The target is a DUF3343 domain-containing protein from Clostridium.

Its sequence is: MDKYYILVFNNTHEAMKAESVCKSEKIKPTMMPTPSYITKSCGISLKVDEIQFKNVKELINNEKFTIKSIYLKDKTSYCEVSI

The starting design is a helical minibinder of 94 residues: HNEVEDKEIDKIVERIIRLLKRYGFDRFAKDVRDFGELMKKIIRKGKMSLEEAMNLLKSLFKELEKAAKAGSPERIVEVLMRYYYKLEKILERQ

A model of the two together, with the target as the first chain:
């Protein structure tokens, strides 16, 4: 799958919390470097595949962890998305 | 609160940040600063000595240097996360 979501965080604590919550919900996101065009964030982001994003979106909406922004990567394009 | 210990940690943290900037990886500077602040917290709680902290930072420096020289931001993330897990385990001790 060439399509995935990138969760971007304000700081490393937010990233660590998000990974911990996802793991407790049996979701295994991949830690990845924050894309260089994204500024004012920590350098660590979470990659979430398309299939798992619905579950991750519920966790965010239920305030289980905090994020700064979400980007959708589709082949060579990036766009910020809202939830 | 020990200002001398905080200064020693800050010195190595800034050396690591300068290393990352030299190789074009300044996007990770905040992660290294956050690591240093977590380290200070663990020391203040009495769960880690300054000697242990300095040894971890020196090891982190060496591993980040290798990853930065390899030009691999993915390896930098892997190293940072592994060292963050080490600190979390220490913080969670009873």
């Amino acid at each position: 799958m060439d399509k995935y979501y990138i969760l971007v965080f304000n700081n490393t604590h937010e990233a660590m919390k998000a990974e911990s919550v996802c793991k407790s919900e049996k979701i295994k996101p991949t830690m990845m470097p924050t894309p260089s065009y994204i500024t004012k964030s920590c350098g660590i982001s979470l990659k979430v595949d398309e299939i798992q994003f619905k579950n991750v979106k519920e966790l965010i909406n239920n305030e289980k962890f905090t994020i700064k922004s979400i980007y959708l990567k589709d082949k060579t394009s990036y766009c910020e998305v809202s939830i | 609160h020990n200002e001398v210990e905080d200064k020693e940690i800050d010195k190595i943290v800034e050396r690591i940040i300068r290393l990352l900037k030299r190789y074009g990886f300044d996007r990770f500077a905040k992660d290294v600063r956050d690591f240093g602040e977590l380290m200070k917290k663990i020391i203040r709680k009495g769960k880690m000595s300054l000697e242990e902290a300095m040894n971890l930072l020196k090891s982190l420096f060496k591993e980040l240097e290798k990853a930065a020289k390899a030009g691999s931001p993915e390896r930098i993330v892997e190293v940072l996360m592994r060292y963050y897990y080490k600190l979390e385990k220490i913080l969670e001790r009873q």

The site combines a hydrophobic patch (Met16, Met31, Met32, Pro33, Ile44) with polar groups from Thr12, Glu19 and the loop at Cys42 and Gly43. The binder meets it with helices 2 and 4. All structures and effects on binding described here are computed predictions, not laboratory measurements. Each mutant is made from the best design so far, called the template, and replaces it only by outperforming it.

The first mutant changes valine 77 to isoleucine in helix 4, where the valine rests against the target's Met31, Met32, Pro33 and Ile44. Predicted binding is reduced. Isoleucine keeps these partners, but binder residues Asp34, Glu74 and Leu80 lose packing, which suggests that the extra carbon nudges the surfaces apart.

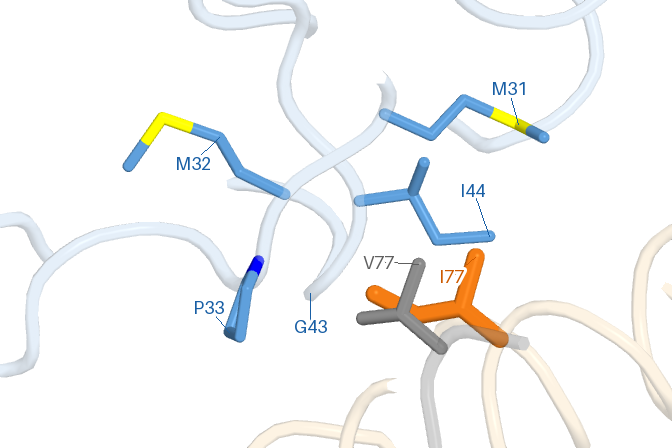
Valine 77 (gray) to isoleucine (orange), with target residues Met31, Met32, Pro33 and Ile44 in blue. In every panel, a dashed line is a polar contact in that particular model; only those that persist from model to model count as bonds in the text.

In helix 2, lysine 30 to serine shortens a side chain that lies against the target's Asn11. Predicted binding is unchanged. Serine only grazes target Ser41 and Cys42, so the Asn11 contact seems dispensable.

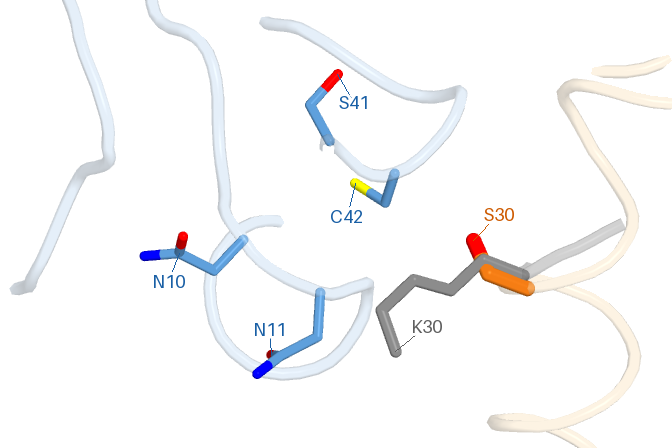
Lysine 30 to serine, near target Asn11, Ser41 and Cys42.

Tyrosine 85 to lysine replaces a residue that contacts the target's Met16 and hydrogen-bonds to its Glu19. Predicted affinity increases, and Lys85 enters the template. Lysine still touches Met16 and forms a salt bridge with Glu19, against which the binder's Met81 now packs too. The charge pairing probably outweighs repulsion from the target's nearby Lys23.

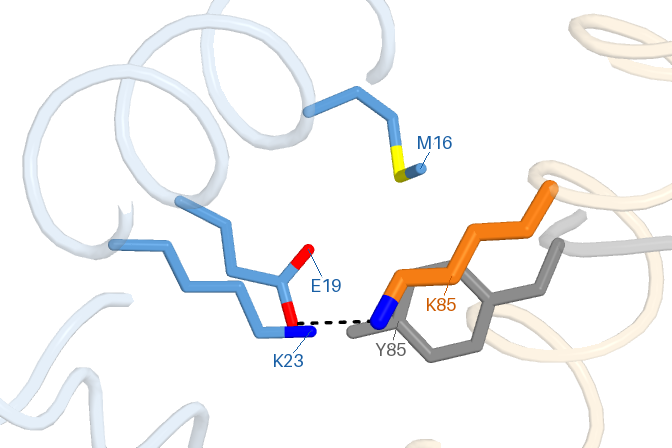
Tyrosine 85 to lysine, with target Met16, Glu19 and Lys23.

Valine 77 to tyrosine puts an aromatic ring where valine meets target Met31, Met32, Pro33 and Ile44. Predicted affinity decreases sharply. The binder can no longer be placed reliably on the target, so new contacts cannot be read; the ring is plausibly too large.

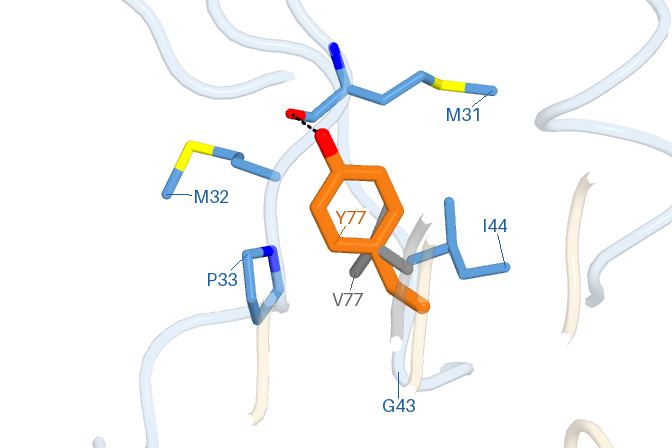
Valine 77 to tyrosine, with target Met31, Met32, Pro33 and Ile44.

Aspartate 26 to proline alters a helix 2 residue with no lasting target contact. Predicted binding stays about the same. Proline also makes none, and although it often disrupts helices, it appears tolerated here.

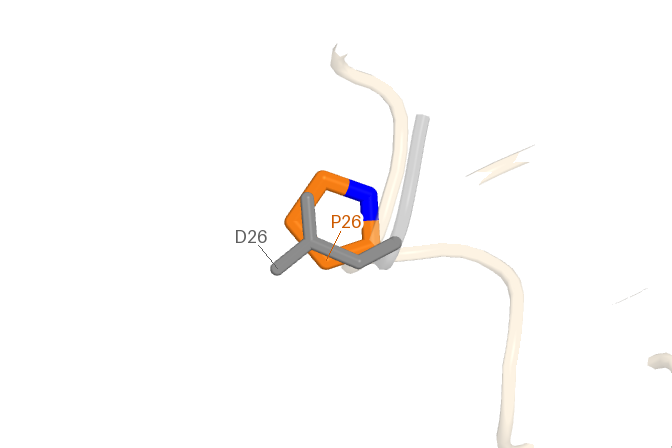
Aspartate 26 to proline, with no target residue close enough to draw.

The next mutant combines aspartate 31 to glutamate, tyrosine 84 to valine, lysine 85 to methionine and glutamate 88 to lysine. The binder's Asp31 hydrogen-bonds to target Thr12 and the Gly43 backbone while touching Cys42 and Ile44. Tyr84 covers Thr12 and Met16, Lys85 pairs with Glu19, and Glu88 brushes Met16. Predicted binding is greatly reduced. Glu31 loses Thr12 and Ile44, the salt bridge disappears, and packing is lost elsewhere, although Val84 keeps its partners and Lys88 meets Met16. The lost polar bonds are likely causes, but no single substitution can be blamed.

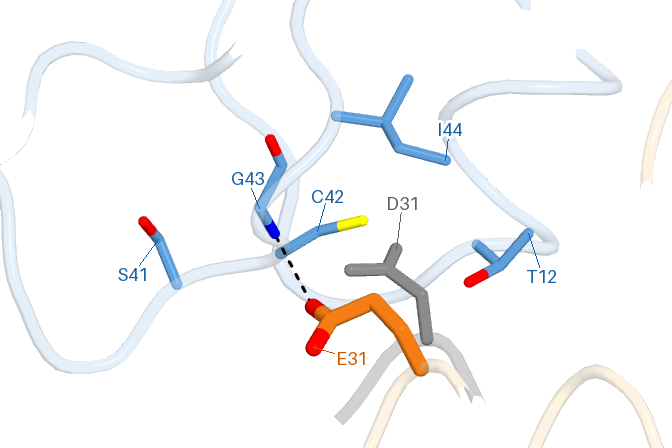
Aspartate 31 to glutamate, with target Thr12, Cys42, Gly43 and Ile44.

Arginine 27 to leucine exchanges a side chain that hydrogen-bonds to the backbone of target Thr34. Predicted affinity hardly moves. Leucine merely skims target Thr34, Cys42 and Gly43, implying that the bond contributes little.

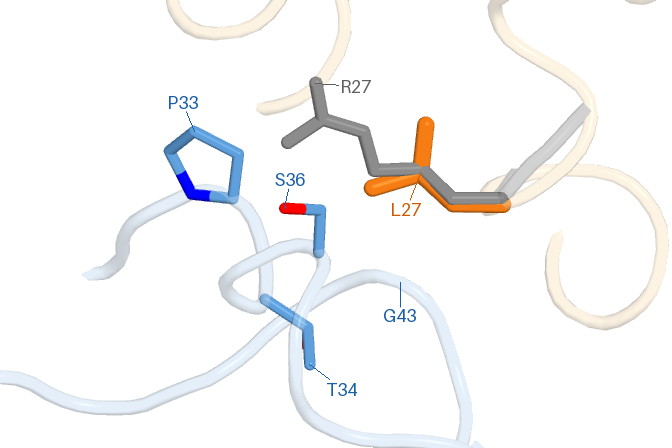
Arginine 27 to leucine, near target Pro33, Thr34 and Gly43.

Glutamate 88 to leucine changes a residue in light contact with the target's Met16. Predicted binding is improved, and Leu88 is carried forward. Leucine touches Met16 just as lightly. The binder's Lys30 gains target Cys42, while Val77 loses Met32 and Leu80 loses Ile44. These shifts do not explain the gain, though removing a charge beside a hydrophobic patch may help.

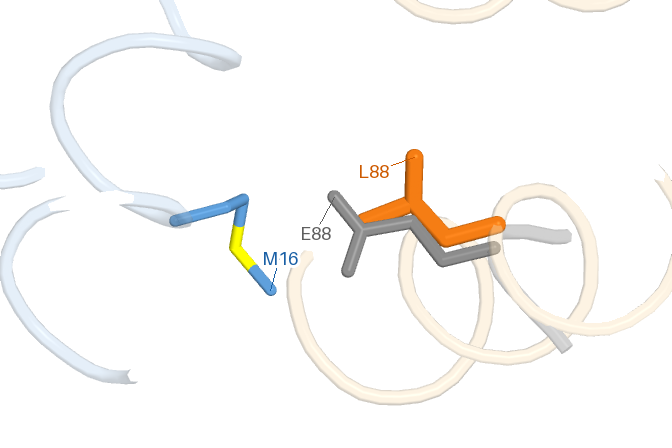
Glutamate 88 to leucine, beside target Met16.

Proline 73 to alanine removes a ring that sits against the target's Pro33. The mutant is essentially unchanged in predicted binding. Alanine makes the same contact, so the ring seems unnecessary.

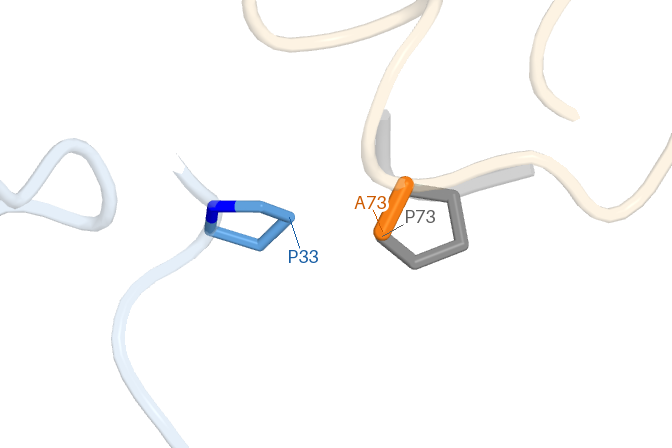
Proline 73 to alanine, beside target Pro33.

Another mutant joins phenylalanine 28 to leucine, aspartate 31 to tyrosine, tyrosine 84 to glycine and leucine 88 to isoleucine. In the template, Phe28 lies on target Gly43, Asp31 bonds to Thr12 and Gly43, Tyr84 covers Thr12 and Met16, and Leu88 grazes Met16. Predicted affinity decreases steeply. Leu28 reaches target Ile44 and Ile88 meets Met16, but Tyr31 hydrogen-bonds only through its backbone, Gly84 scarcely reaches Met16, and Lys85 slips off it. Lost side-chain bonds at position 31 and lost cover at 84 may both contribute.

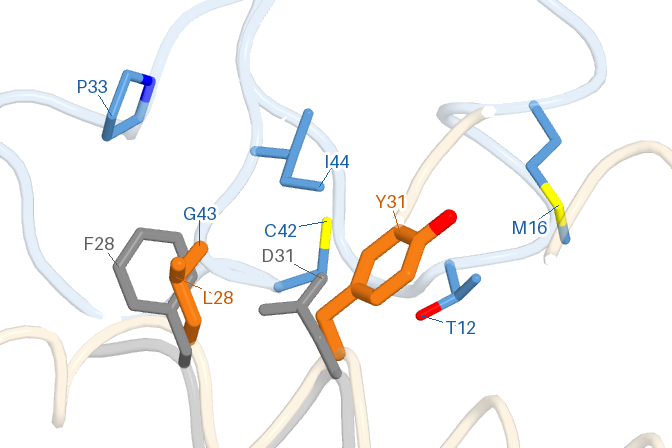
Aspartate 31 to tyrosine and phenylalanine 28 to leucine, with target Thr12, Cys42, Gly43 and Ile44.

Now consider arginine 27 to glutamine, aspartate 31 to asparagine, proline 73 to alanine and methionine 81 to alanine together. Beforehand, Arg27 bonds to target Thr34, Asp31 bonds to Thr12 and Gly43, Pro73 touches Pro33, and Met81 spans Met16, Glu19, Met31 and Ile44. Predicted affinity increases, and all four substitutions join the template.

Asn31 keeps both hydrogen bonds without a charge, which may make it easier to bury. Gln27 loses the Thr34 bond and Ala73 stays on Pro33. Ala81 retains Met16 and Met31 and may let helix 4 settle closer, since Val77 regains target Met32 and Tyr84 gains His13. Alanine 73 is neutral alone, but the other effects cannot be separated.

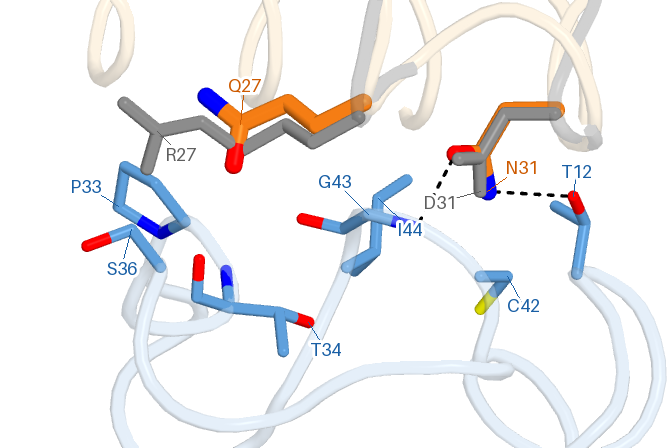
Aspartate 31 to asparagine and arginine 27 to glutamine, with target Thr12, Thr34, Gly43 and Ile44.

Tyrosine 84 to tryptophan enlarges the ring lying across target Thr12, His13 and Met16. Predicted binding is unchanged. Tryptophan covers the same residues, apparently gaining nothing from its size.

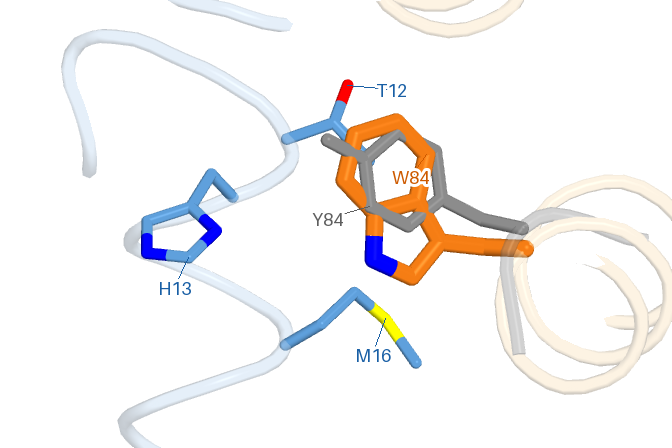
Tyrosine 84 to tryptophan, with target Thr12, His13 and Met16.

A further mutant carries phenylalanine 28 to arginine, asparagine 31 to phenylalanine, valine 77 to phenylalanine and alanine 81 to tyrosine. The template's Phe28 touches target Gly43, Asn31 bonds to Thr12 and Gly43, and Val77 and Ala81 sit on the hydrophobic patch. Predicted binding is strongly reduced. Arg28 bonds to the Gly43 backbone, Tyr81 bonds to target Glu19 and Phe77 keeps valine's partners, but Phe31 loses both hydrogen bonds. Binder residues 73 and 74 leave Pro33, and Tyr84 leaves His13. The added bulk probably props the interface open, consistent with the earlier substitutions at 77.

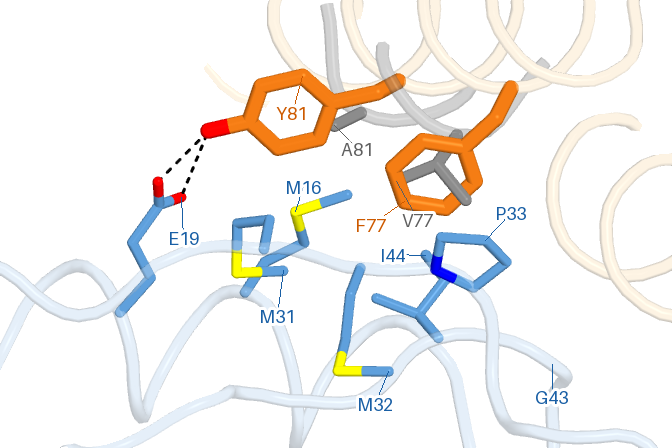
Valine 77 to phenylalanine and alanine 81 to tyrosine, with target Met16, Glu19, Met31, Pro33 and Ile44.

Lysine 30 to proline replaces a side chain now resting on the target's Cys42. Predicted affinity holds about level. Proline has no persistent contact, again suggesting that position 30 adds little.

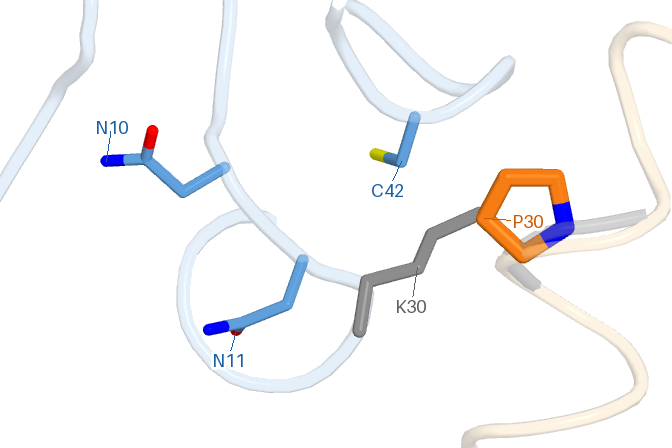
Lysine 30 to proline, near target Asn10, Asn11 and Cys42.

Alanine 73 to glutamine lengthens the residue against target Pro33. Predicted binding shows no clear change. Glutamine keeps the contact, which quite different side chains can evidently supply.

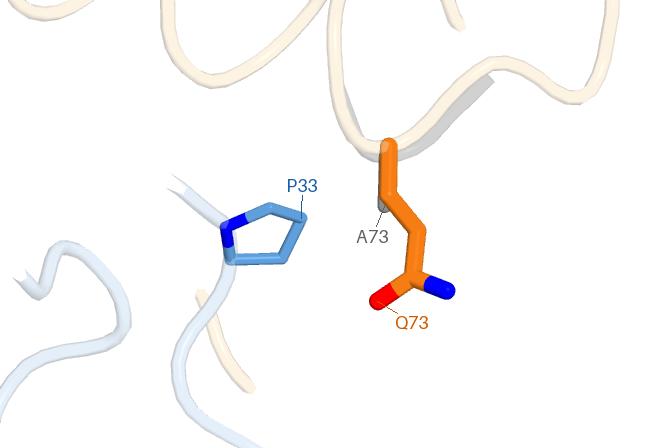
Alanine 73 to glutamine, beside target Pro33.

Alanine 81 to serine adds a hydroxyl where alanine meets target Met16 and Met31. This leaves predicted affinity much as it is. Serine touches both methionines and is presumably small enough to fit the same space.

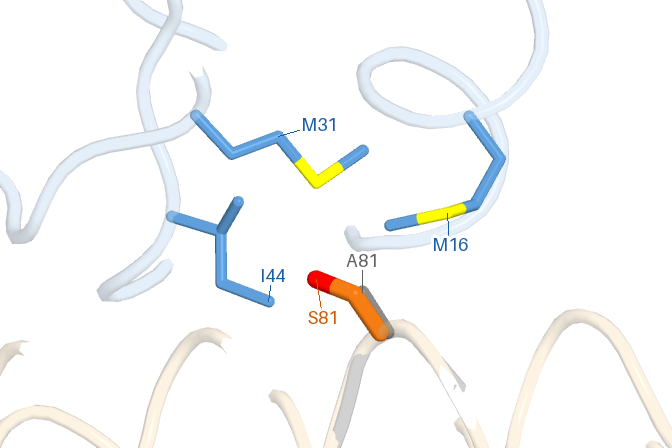
Alanine 81 to serine, with target Met16, Met31 and Ile44.

Lysine 30 to methionine, alanine 73 to glutamate, glutamate 74 to aspartate and alanine 81 to tryptophan come in one mutant. In the template, Lys30 touches target Cys42, Ala73 and Glu74 touch Pro33, and Ala81 meets Met16 and Met31. Predicted affinity decreases. Met30 adds target Ser41, Glu73 keeps Pro33, and Trp81 extends to Ala15, Glu19 and Ile44, but Asp74 nearly loses Pro33 and Tyr84 loses His13. Tryptophan may act as a wedge, though its effect is not isolated.

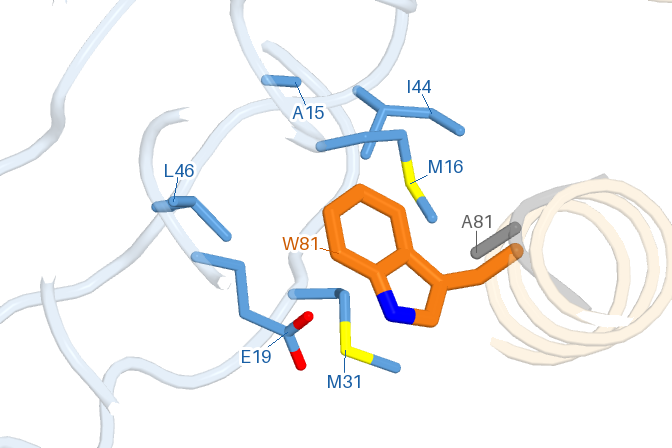
Alanine 81 to tryptophan, with target Ala15, Met16, Glu19, Met31 and Ile44.

The best design overall carries Gln27, Asn31, Ala73, Ala81, Lys85 and Leu88. Its predicted binding is greatly improved over the start, and its interface is modelled with confidence.

Its sequence is: HNEVEDKEIDKIVERIIRLLKRYGFDQFAKNVRDFGELMKKIIRKGKMSLEEAMNLLKSLFKELEKAAKAGSAERIVEVLARYYKKLLKILERQ

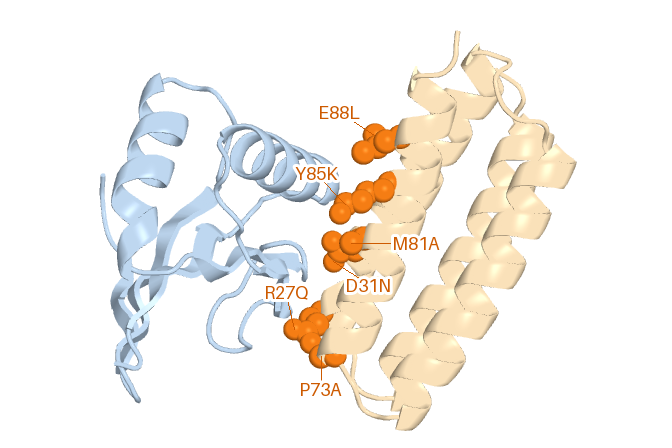
The final complex, with the target pale blue, the binder pale orange and side chains that differ from the start as orange spheres.

The predictions favor a binder with compact side chains against the hydrophobic patch: valine at 77, and alanine or serine at 81. Further along helix 4, they favor an aromatic ring at 84 over target Thr12, His13 and Met16, lysine at 85 to pair with Glu19, and leucine over glutamate at 88. On helix 2, they favor a short polar residue at 31, such as asparagine, that bonds to both target Thr12 and the Gly43 backbone. The binder's Phe28 and Asp34 also contact this region, though neither is tested alone, while positions 26, 27, 30 and 73 tolerate the single substitutions tried.

The predictions argue most directly against enlarging position 77. On the weaker evidence of combined substitutions, they also disfavor large rings at 31 or 81, small residues at 84, and giving up the salt bridge at 85.